Biochemist: This site on bacterial thioredoxin mixes exposed hydrophobic side chains with lysine, arginine and glutamate. How does a minibinder of 68 residues cover the greasy parts while accommodating the charges beside them?

The target is: MIAICLNCNRLNNIPKNKLKNKPNCGNCKNPIYSGQPINVSGIQLTRAIEKTDELLVVDFWATWCGPCKTFAPTFKQVTTQLEPKARFIKIETEKEQVISTKHNIRSIPTLAIFKDGKEIERISGSLSAPDFINWVNQYT

The starting binder is: QRRRRLSRRERRALAREMRRLGVTEAELATGAAGSRATQRMLRYIRRRFRLPSLVAALDVLYDFYFPD

Co-folded model of the target and the binder:
Amino acid sequence: MIAICLNCNRLNNIPKNKLKNKPNCGNCKNPIYSGQPINVSGIQLTRAIEKTDELLVVDFWATWCGPCKTFAPTFKQVTTQLEPKARFIKIETEKEQVISTKHNIRSIPTLAIFKDGKEIERISGSLSAPDFINWVNQYT
Amino acid sequence: QRRRRLSRRERRALAREMRRLGVTEAELATGAAGSRATQRMLRYIRRRFRLPSLVAALDVLYDFYFPD
């Protein structure tokens, strides 16, 4: 499994049987999986999509978006439950306008799943925790 | 889509603009520089490289951080 360190952007090769052992980045020593979703830059998202083997689940959101804020606890809960089987990251669209434009984000919240350098599926809106878990698990 | 290698002159120009903006490479790469500095850097790249969009400028910025 090639995974990105979101602290230093280094790529790490983690044996699949070691993923649950709380692997640290070989460069900066921070944990690869924090157990919580992290807001990332457009540069980090691009690198994660193009250079890793991770199943990426992305929440595009904004502070002015009431439904986004209502969904945030669910996104966090599912992150805690499903890591390291999938990687959960956030894009704050007001801060990352160019990457949001690149991915044609026209409404928020938008949930998107990426694998093997490409977007597999997206949903405009939010999901309950069970529905979100089932959706992500279609691709794990 | 396809990334290209930046020349030494191009890389120096990008580094100079980062210094003018008072931001480091790491801060821009992680988003820690904030959206204003990032947007200024992208607008500079679009103009300097005569690119059709800020999305194209983002690709150039990516190549600056991760030359292959």

Structural biologist: Every structure and binding outcome here comes from computation, not measurement. At the start, the binder's fourth helix lays L58 against target I43, V98 and I99, and Y62 against target I43, T46 and R47. Binder D59 forms a salt bridge with target K102.

Biochemist: What does the binder mutation A26S do?

Structural biologist: Computed binding goes up, and this mutant becomes the working design. Position 26, in helix 2, gains a hydroxyl, but neither alanine nor serine keeps any contact with the target, so the contacts don't explain the gain.

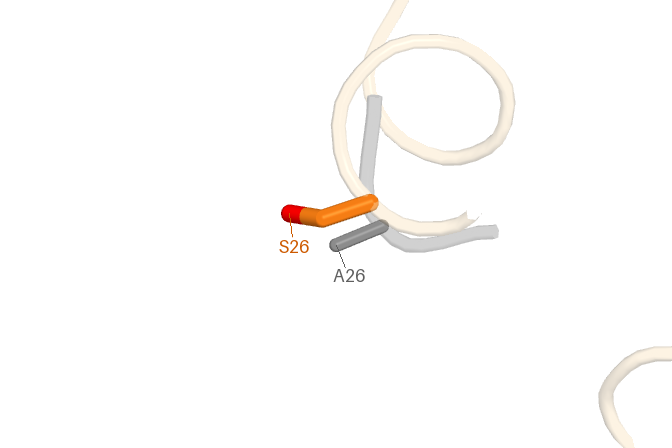
A26S, with the old side chain gray and the new one orange; target residues, blue in close-ups, are too distant to appear here. These views use one predicted model apiece and draw its polar contacts as dashes; the discussion ignores those that don't recur across predictions.

Biochemist: And S35T/L54F/L58Y?

Structural biologist: It is predicted to bind worse. T35 still rests on target K95, and F54 on target V98. Y58 keeps leucine's partners and adds hydrogen bonds to target E96 and the backbone of G42 and I43. Binder Y65 settles onto I43, but L61 leaves it and T30 leaves target Q44. The larger rings may disturb the fit despite the new bonds.

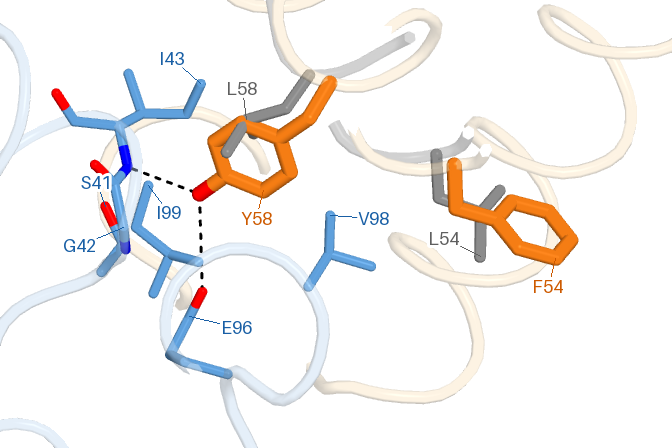
L58Y and L54F, with target G42, I43, E96, V98 and I99.

Biochemist: What about M18A, in helix 1?

Structural biologist: Computed binding is about level, and M18 stays. Neither side chain engages the target. Binder A29 loses its backbone hydrogen bond to target S41, and T30 its contact with target Q44, suggesting that these contacts are dispensable.

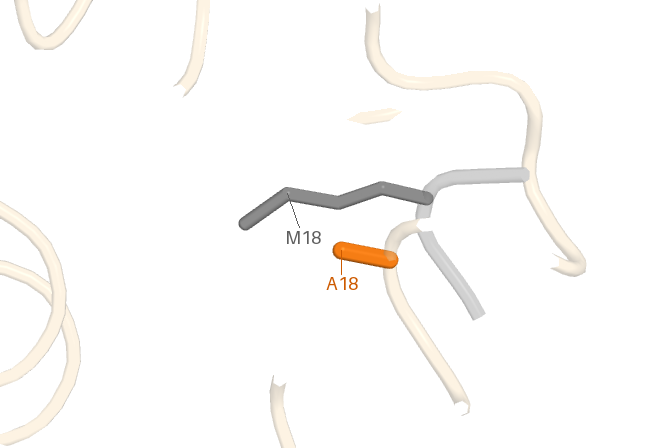
M18A, with no target residue near enough to draw.

Biochemist: How does A29I/L42S/L61G fare?

Structural biologist: It is expected to be a much weaker binder, and cannot be placed reliably on the target. Previously, binder L42 covered target V98, L61 covered target I43, and A29 bonded to target S41. Removing both leucines plausibly strips away hydrophobic support, and glycine may loosen helix 4, but the effects aren't separated.

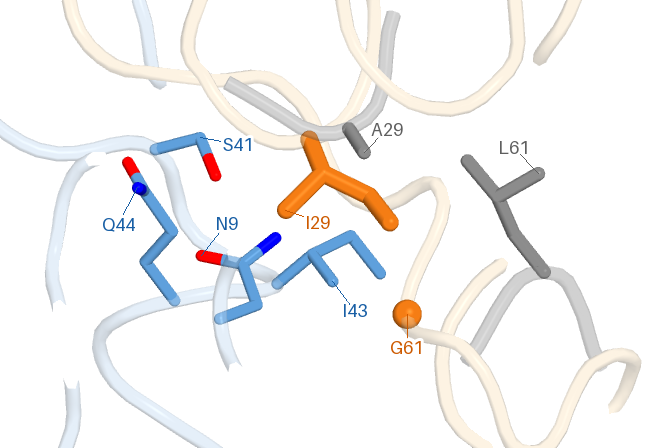
A29I and L61G laid onto the earlier design's pose, with target N9, S41, I43 and Q44.

Biochemist: What happens with L42H/D59H/Y62L?

Structural biologist: Computed binding falls sharply, leaving no dependable bound arrangement. The original residues supplied packing on target V98, the salt bridge to target K102, and a ring that both lay against target R47 and hydrogen-bonded to it. Any of those losses could matter.

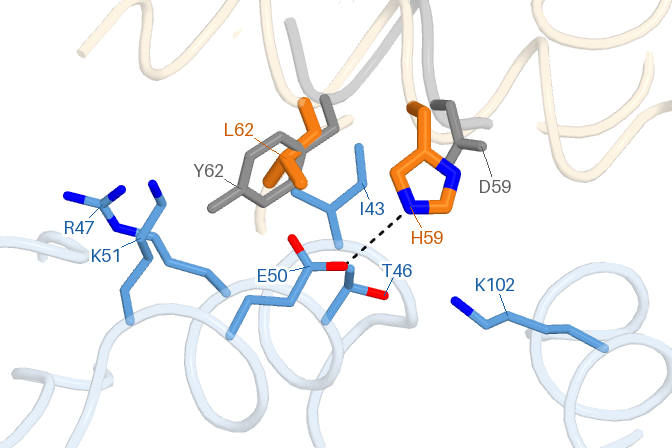
Y62L and D59H, with target I43, T46, R47 and K102.

Biochemist: And Q39S, in helix 3?

Structural biologist: That mutant is inferior by the score. Glutamine only grazes target Q97 and V98, and the shorter serine makes no lasting contact. Some reach here may help, though such faint contacts are a thin explanation.

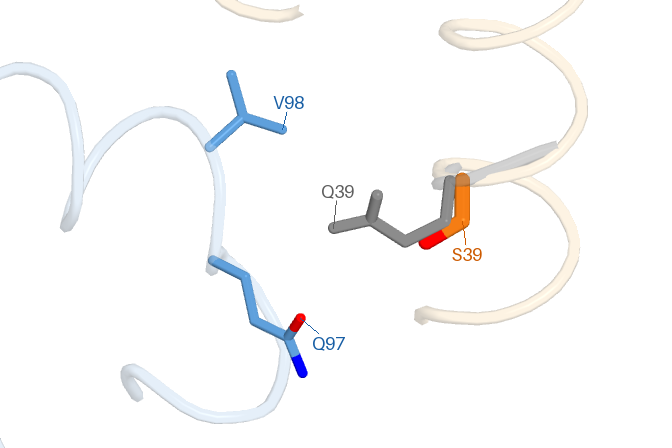
Q39S, with target Q97 and V98.

Biochemist: What comes of S35H/Q39N/Y65L?

Structural biologist: It is predicted to bind far better, and all three mutations join A26S in the working design. H35 lies against target K95 as serine did, N39 brushes target V98, and binder T30 leaves target Q44. In helix 4, L65 sits against target I43, which tyrosine only skimmed in the previous working design. A better fit between aliphatic side chains is plausible, but no single mutation can take the credit.

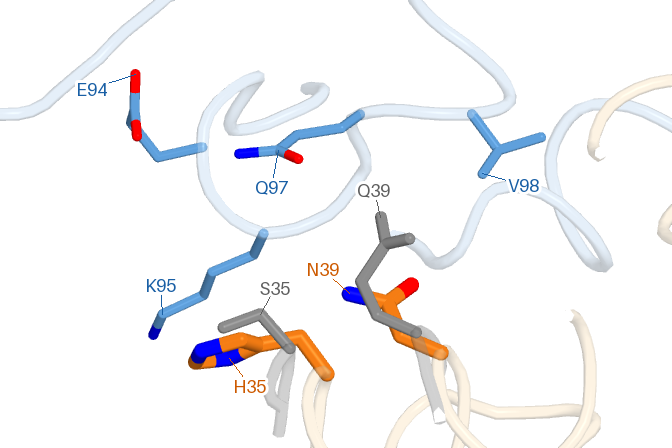
S35H and Q39N, with target E94, K95, Q97 and V98.

Biochemist: How about L58Y/Y62L/F66Y?

Structural biologist: Computed binding goes down a long way. Y58 gains a hydrogen bond to the backbone of target I43, and Y66 one to target N9. But L62, while still touching target I43 and T46, loses both the packing and the hydrogen bond with R47. The added polar contacts apparently don't compensate.

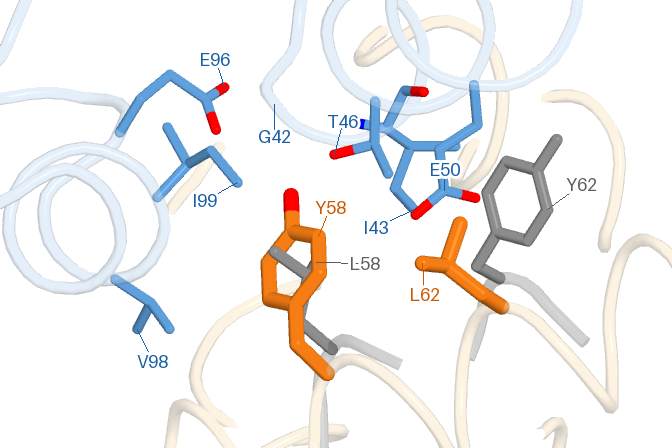
L58Y and Y62L, with target G42, I43, T46, V98 and I99.

Biochemist: And A29Q/Y62M/D68S?

Structural biologist: It is expected to be a weaker binder. M62 keeps tyrosine's packing partners without its hydrogen bond to target R47. Position 29's backbone bond moves from target S41 to N9, and S68 gives up a faint contact with target K51. Binder L58 also slips off target I43 and I99, so several losses may contribute.

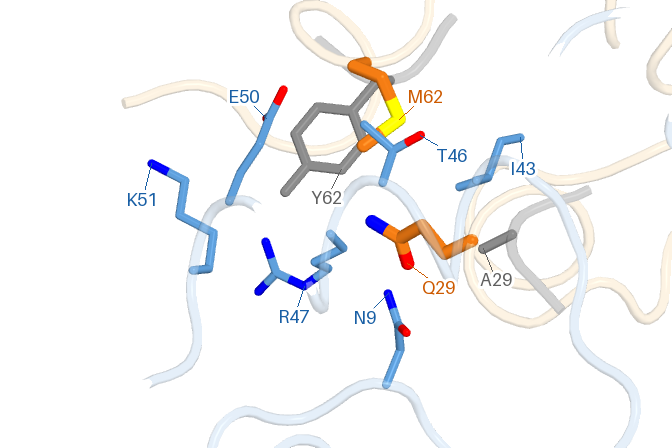
Y62M and A29Q, with target N9, I43, T46 and R47.

Biochemist: What does Y62W do alone?

Structural biologist: It is predicted to bind far worse. Tryptophan spreads farther, reaching target E50 and K51, and binder V55 picks up target T101. However, the hydrogen bond to target R47 disappears and binder F66 leaves target N9. Broader coverage seems a poor substitute for tyrosine's particular fit.

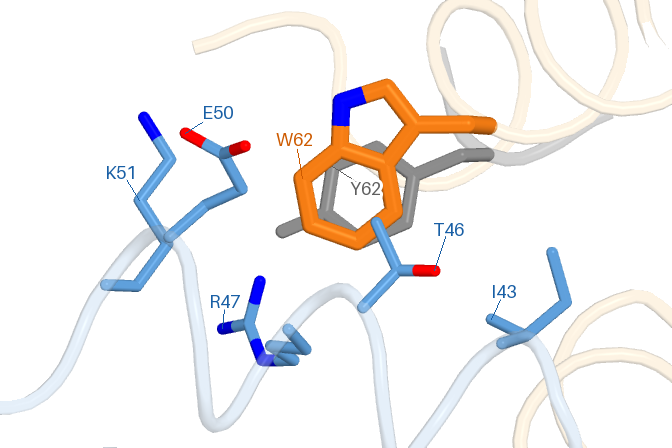
Y62W, with target I43, T46, R47, E50 and K51.

Biochemist: And Y62R?

Structural biologist: By the score it is greatly inferior, and its placement on the target is uncertain. Arginine removes the ring that covered target I43, T46 and R47, and would bring positive charge near R47 and K51, which probably repel it.

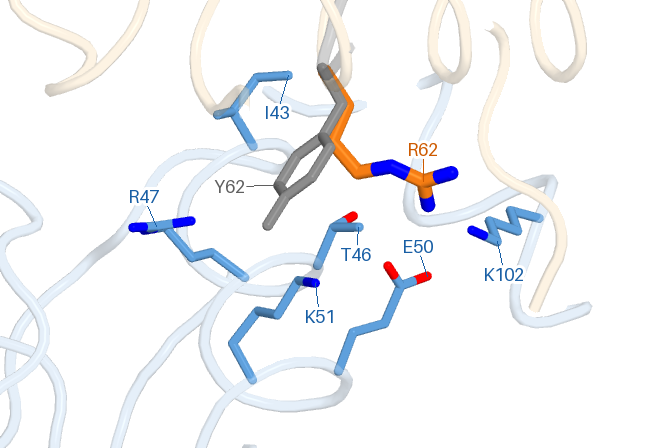
Y62R laid onto the earlier design's pose, with target I43, T46, R47, E50 and K51.

Biochemist: Where does A29V/L42V/F66M land?

Structural biologist: Computed binding goes down. V29 adds packing on target N9 and I43, but the shorter V42 no longer reaches target V98, and M66 keeps I43 and R47 while losing N9. Binder L58 also leaves I43, and Y62 loses its hydrogen bond to R47, so some of the cost may be indirect.

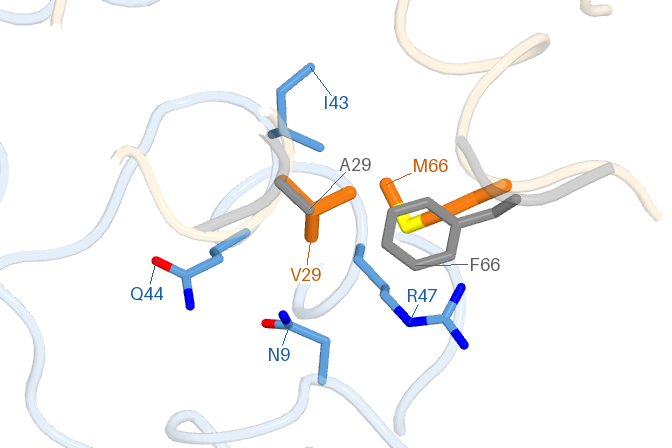
A29V and F66M, with target N9, I43, Q44 and R47.

Biochemist: What about F66Q, in the loop after helix 4?

Structural biologist: Predicted binding is essentially unchanged, so F66 stays. Phenylalanine's packing on target N9, I43 and R47 gives way to a hydrogen bond from glutamine to R47. Binder Y62 loses its own bond to R47 while gaining contact with target E50. Glutamine may compensate by taking over as the arginine's partner.

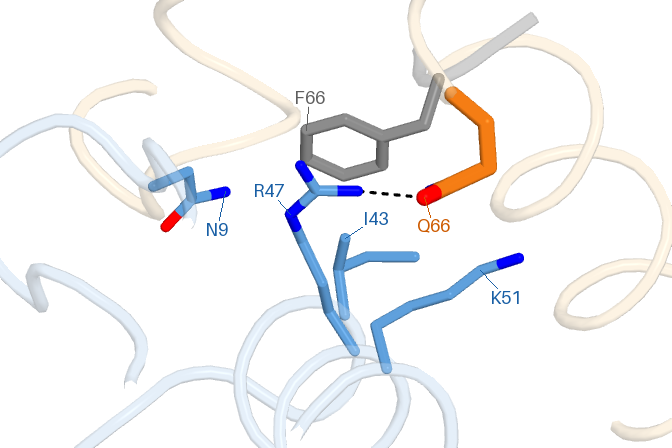
F66Q, with target N9, I43, R47 and K51.

Biochemist: How does L58F/D59L/Y62F compare?

Structural biologist: It is inferior to the working design by the score. F58 extends its packing to target G42 and T46, but L59 cannot form the salt bridge with target K102, and F62 lacks the hydroxyl for target R47. Trading polar partners for hydrophobic surface appears unhelpful here.

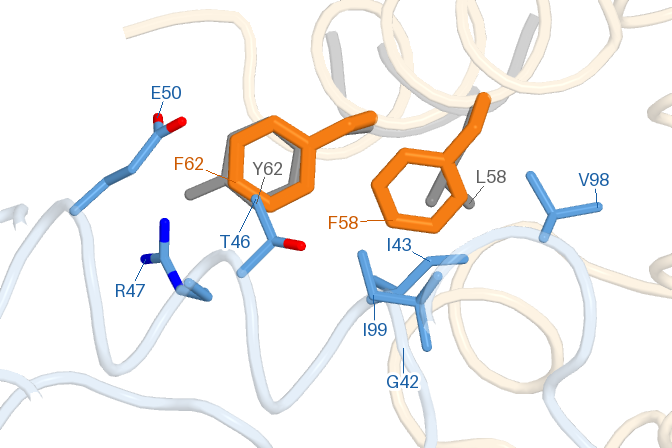
L58F and Y62F, with target G42, I43, T46, R47, V98 and I99.

Biochemist: And Y62F by itself?

Structural biologist: Computed binding drops steeply. The ring still lies against target I43, T46 and R47, and binder R2 even gains a salt bridge with target E50. Only the hydroxyl has been removed, which points to its hydrogen bond with R47 as important. The preceding mutant suffers less while also carrying Y62F, so the penalty seems to depend on its neighbors.

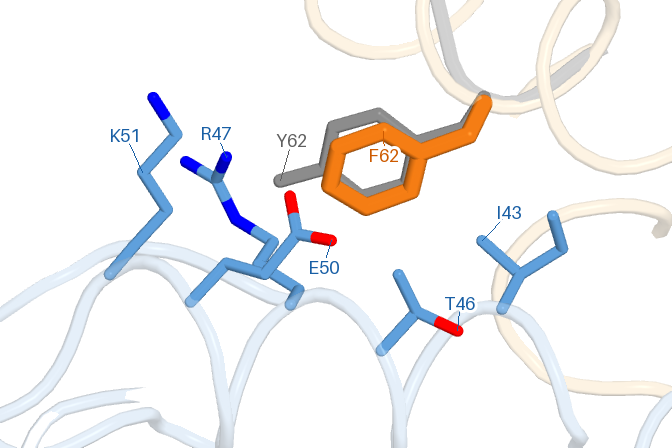
Y62F, with target I43, T46, R47, E50 and K51.

Biochemist: What does F66Y give?

Structural biologist: It is predicted to bind about as well, and isn't carried forward. Tyrosine stays against target R47 and hydrogen-bonds to target N9, but no longer covers target I43. The exchange may roughly balance.

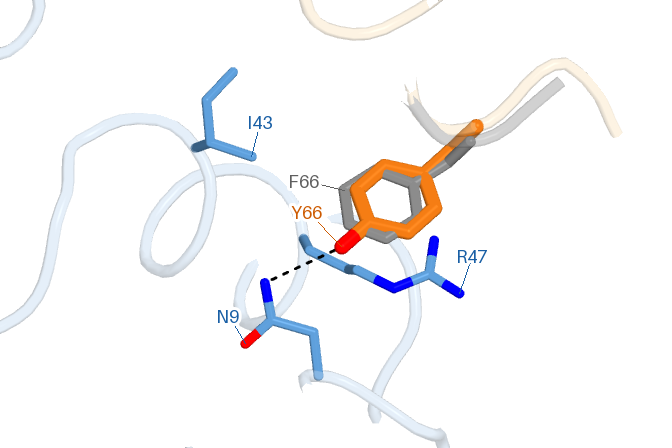
F66Y, with target N9, I43 and R47.

Biochemist: And L65A?

Structural biologist: This is expected to be a weaker binder. Alanine's methyl group scarcely reaches target I43, where leucine packed. As a lone mutation, it supports the inference that leucine's hydrophobic reach contributes.

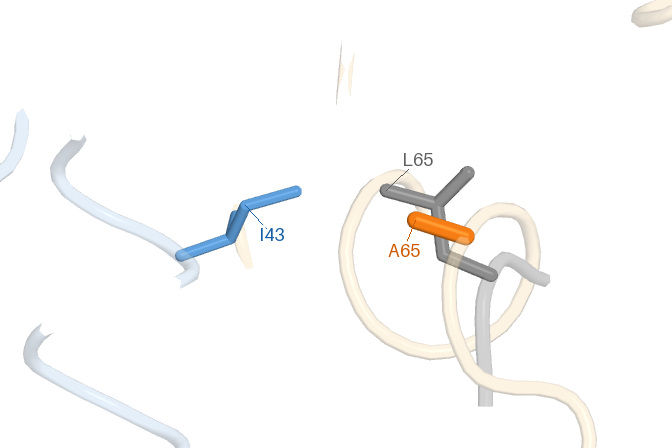
L65A, with target I43.

Biochemist: What happens with Q1E/N39E/Y62R?

Structural biologist: It is predicted to bind much worse, with no trustworthy bound structure. Binder Q1 and N39 only brushed target E50 and V98, respectively, whereas Y62 packed closely and bonded to target R47. Y62R alone fares similarly, so it could account for the result, and the glutamates' effect is unknown.

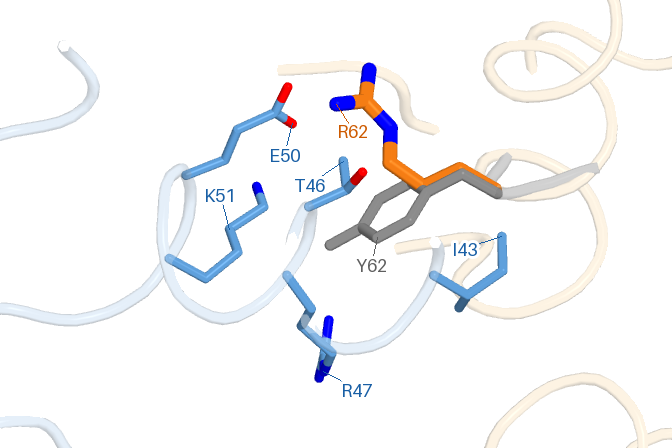
Y62R laid onto the earlier design's pose, with target I43, T46, R47, E50 and K51.

Biochemist: Which design is best overall?

Structural biologist: The one carrying A26S/S35H/Q39N/Y65L. It is predicted to bind far better than the start, with a confidently modelled interface.

Its sequence is: QRRRRLSRRERRALAREMRRLGVTESELATGAAGHRATNRMLRYIRRRFRLPSLVAALDVLYDFLFPD

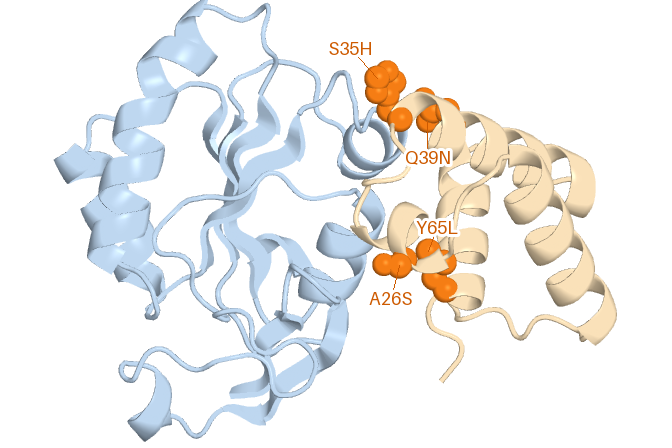
The whole final complex, with the target pale blue, the binder pale orange and side chains that differ from the start as orange spheres.

Biochemist: So what does this target want from a binder?

Structural biologist: The predictions favor aliphatic cover for target I43, V98 and I99, supplied by binder leucines 42, 54, 58, 61 and 65, although only position 65 is tested alone. They most clearly favor tyrosine at binder position 62, with its ring against target I43, T46 and R47 and its hydroxyl bonded to R47. They also support keeping D59 opposite target K102, and H35 and N39 together with L65, on evidence from combined mutations. S26 helps for reasons the contacts don't show, while position 66 accepts phenylalanine, tyrosine or glutamine.

They argue against replacing Y62, or shortening position 65 to alanine or 39 to serine. Mutants that replace L42 or put an aromatic ring at 58 also lose computed binding, though always alongside other mutations. Extra contacts are not enough by themselves: the predictions favor well-fitted hydrophobic packing that leaves the target's R47 and K102 with polar partners.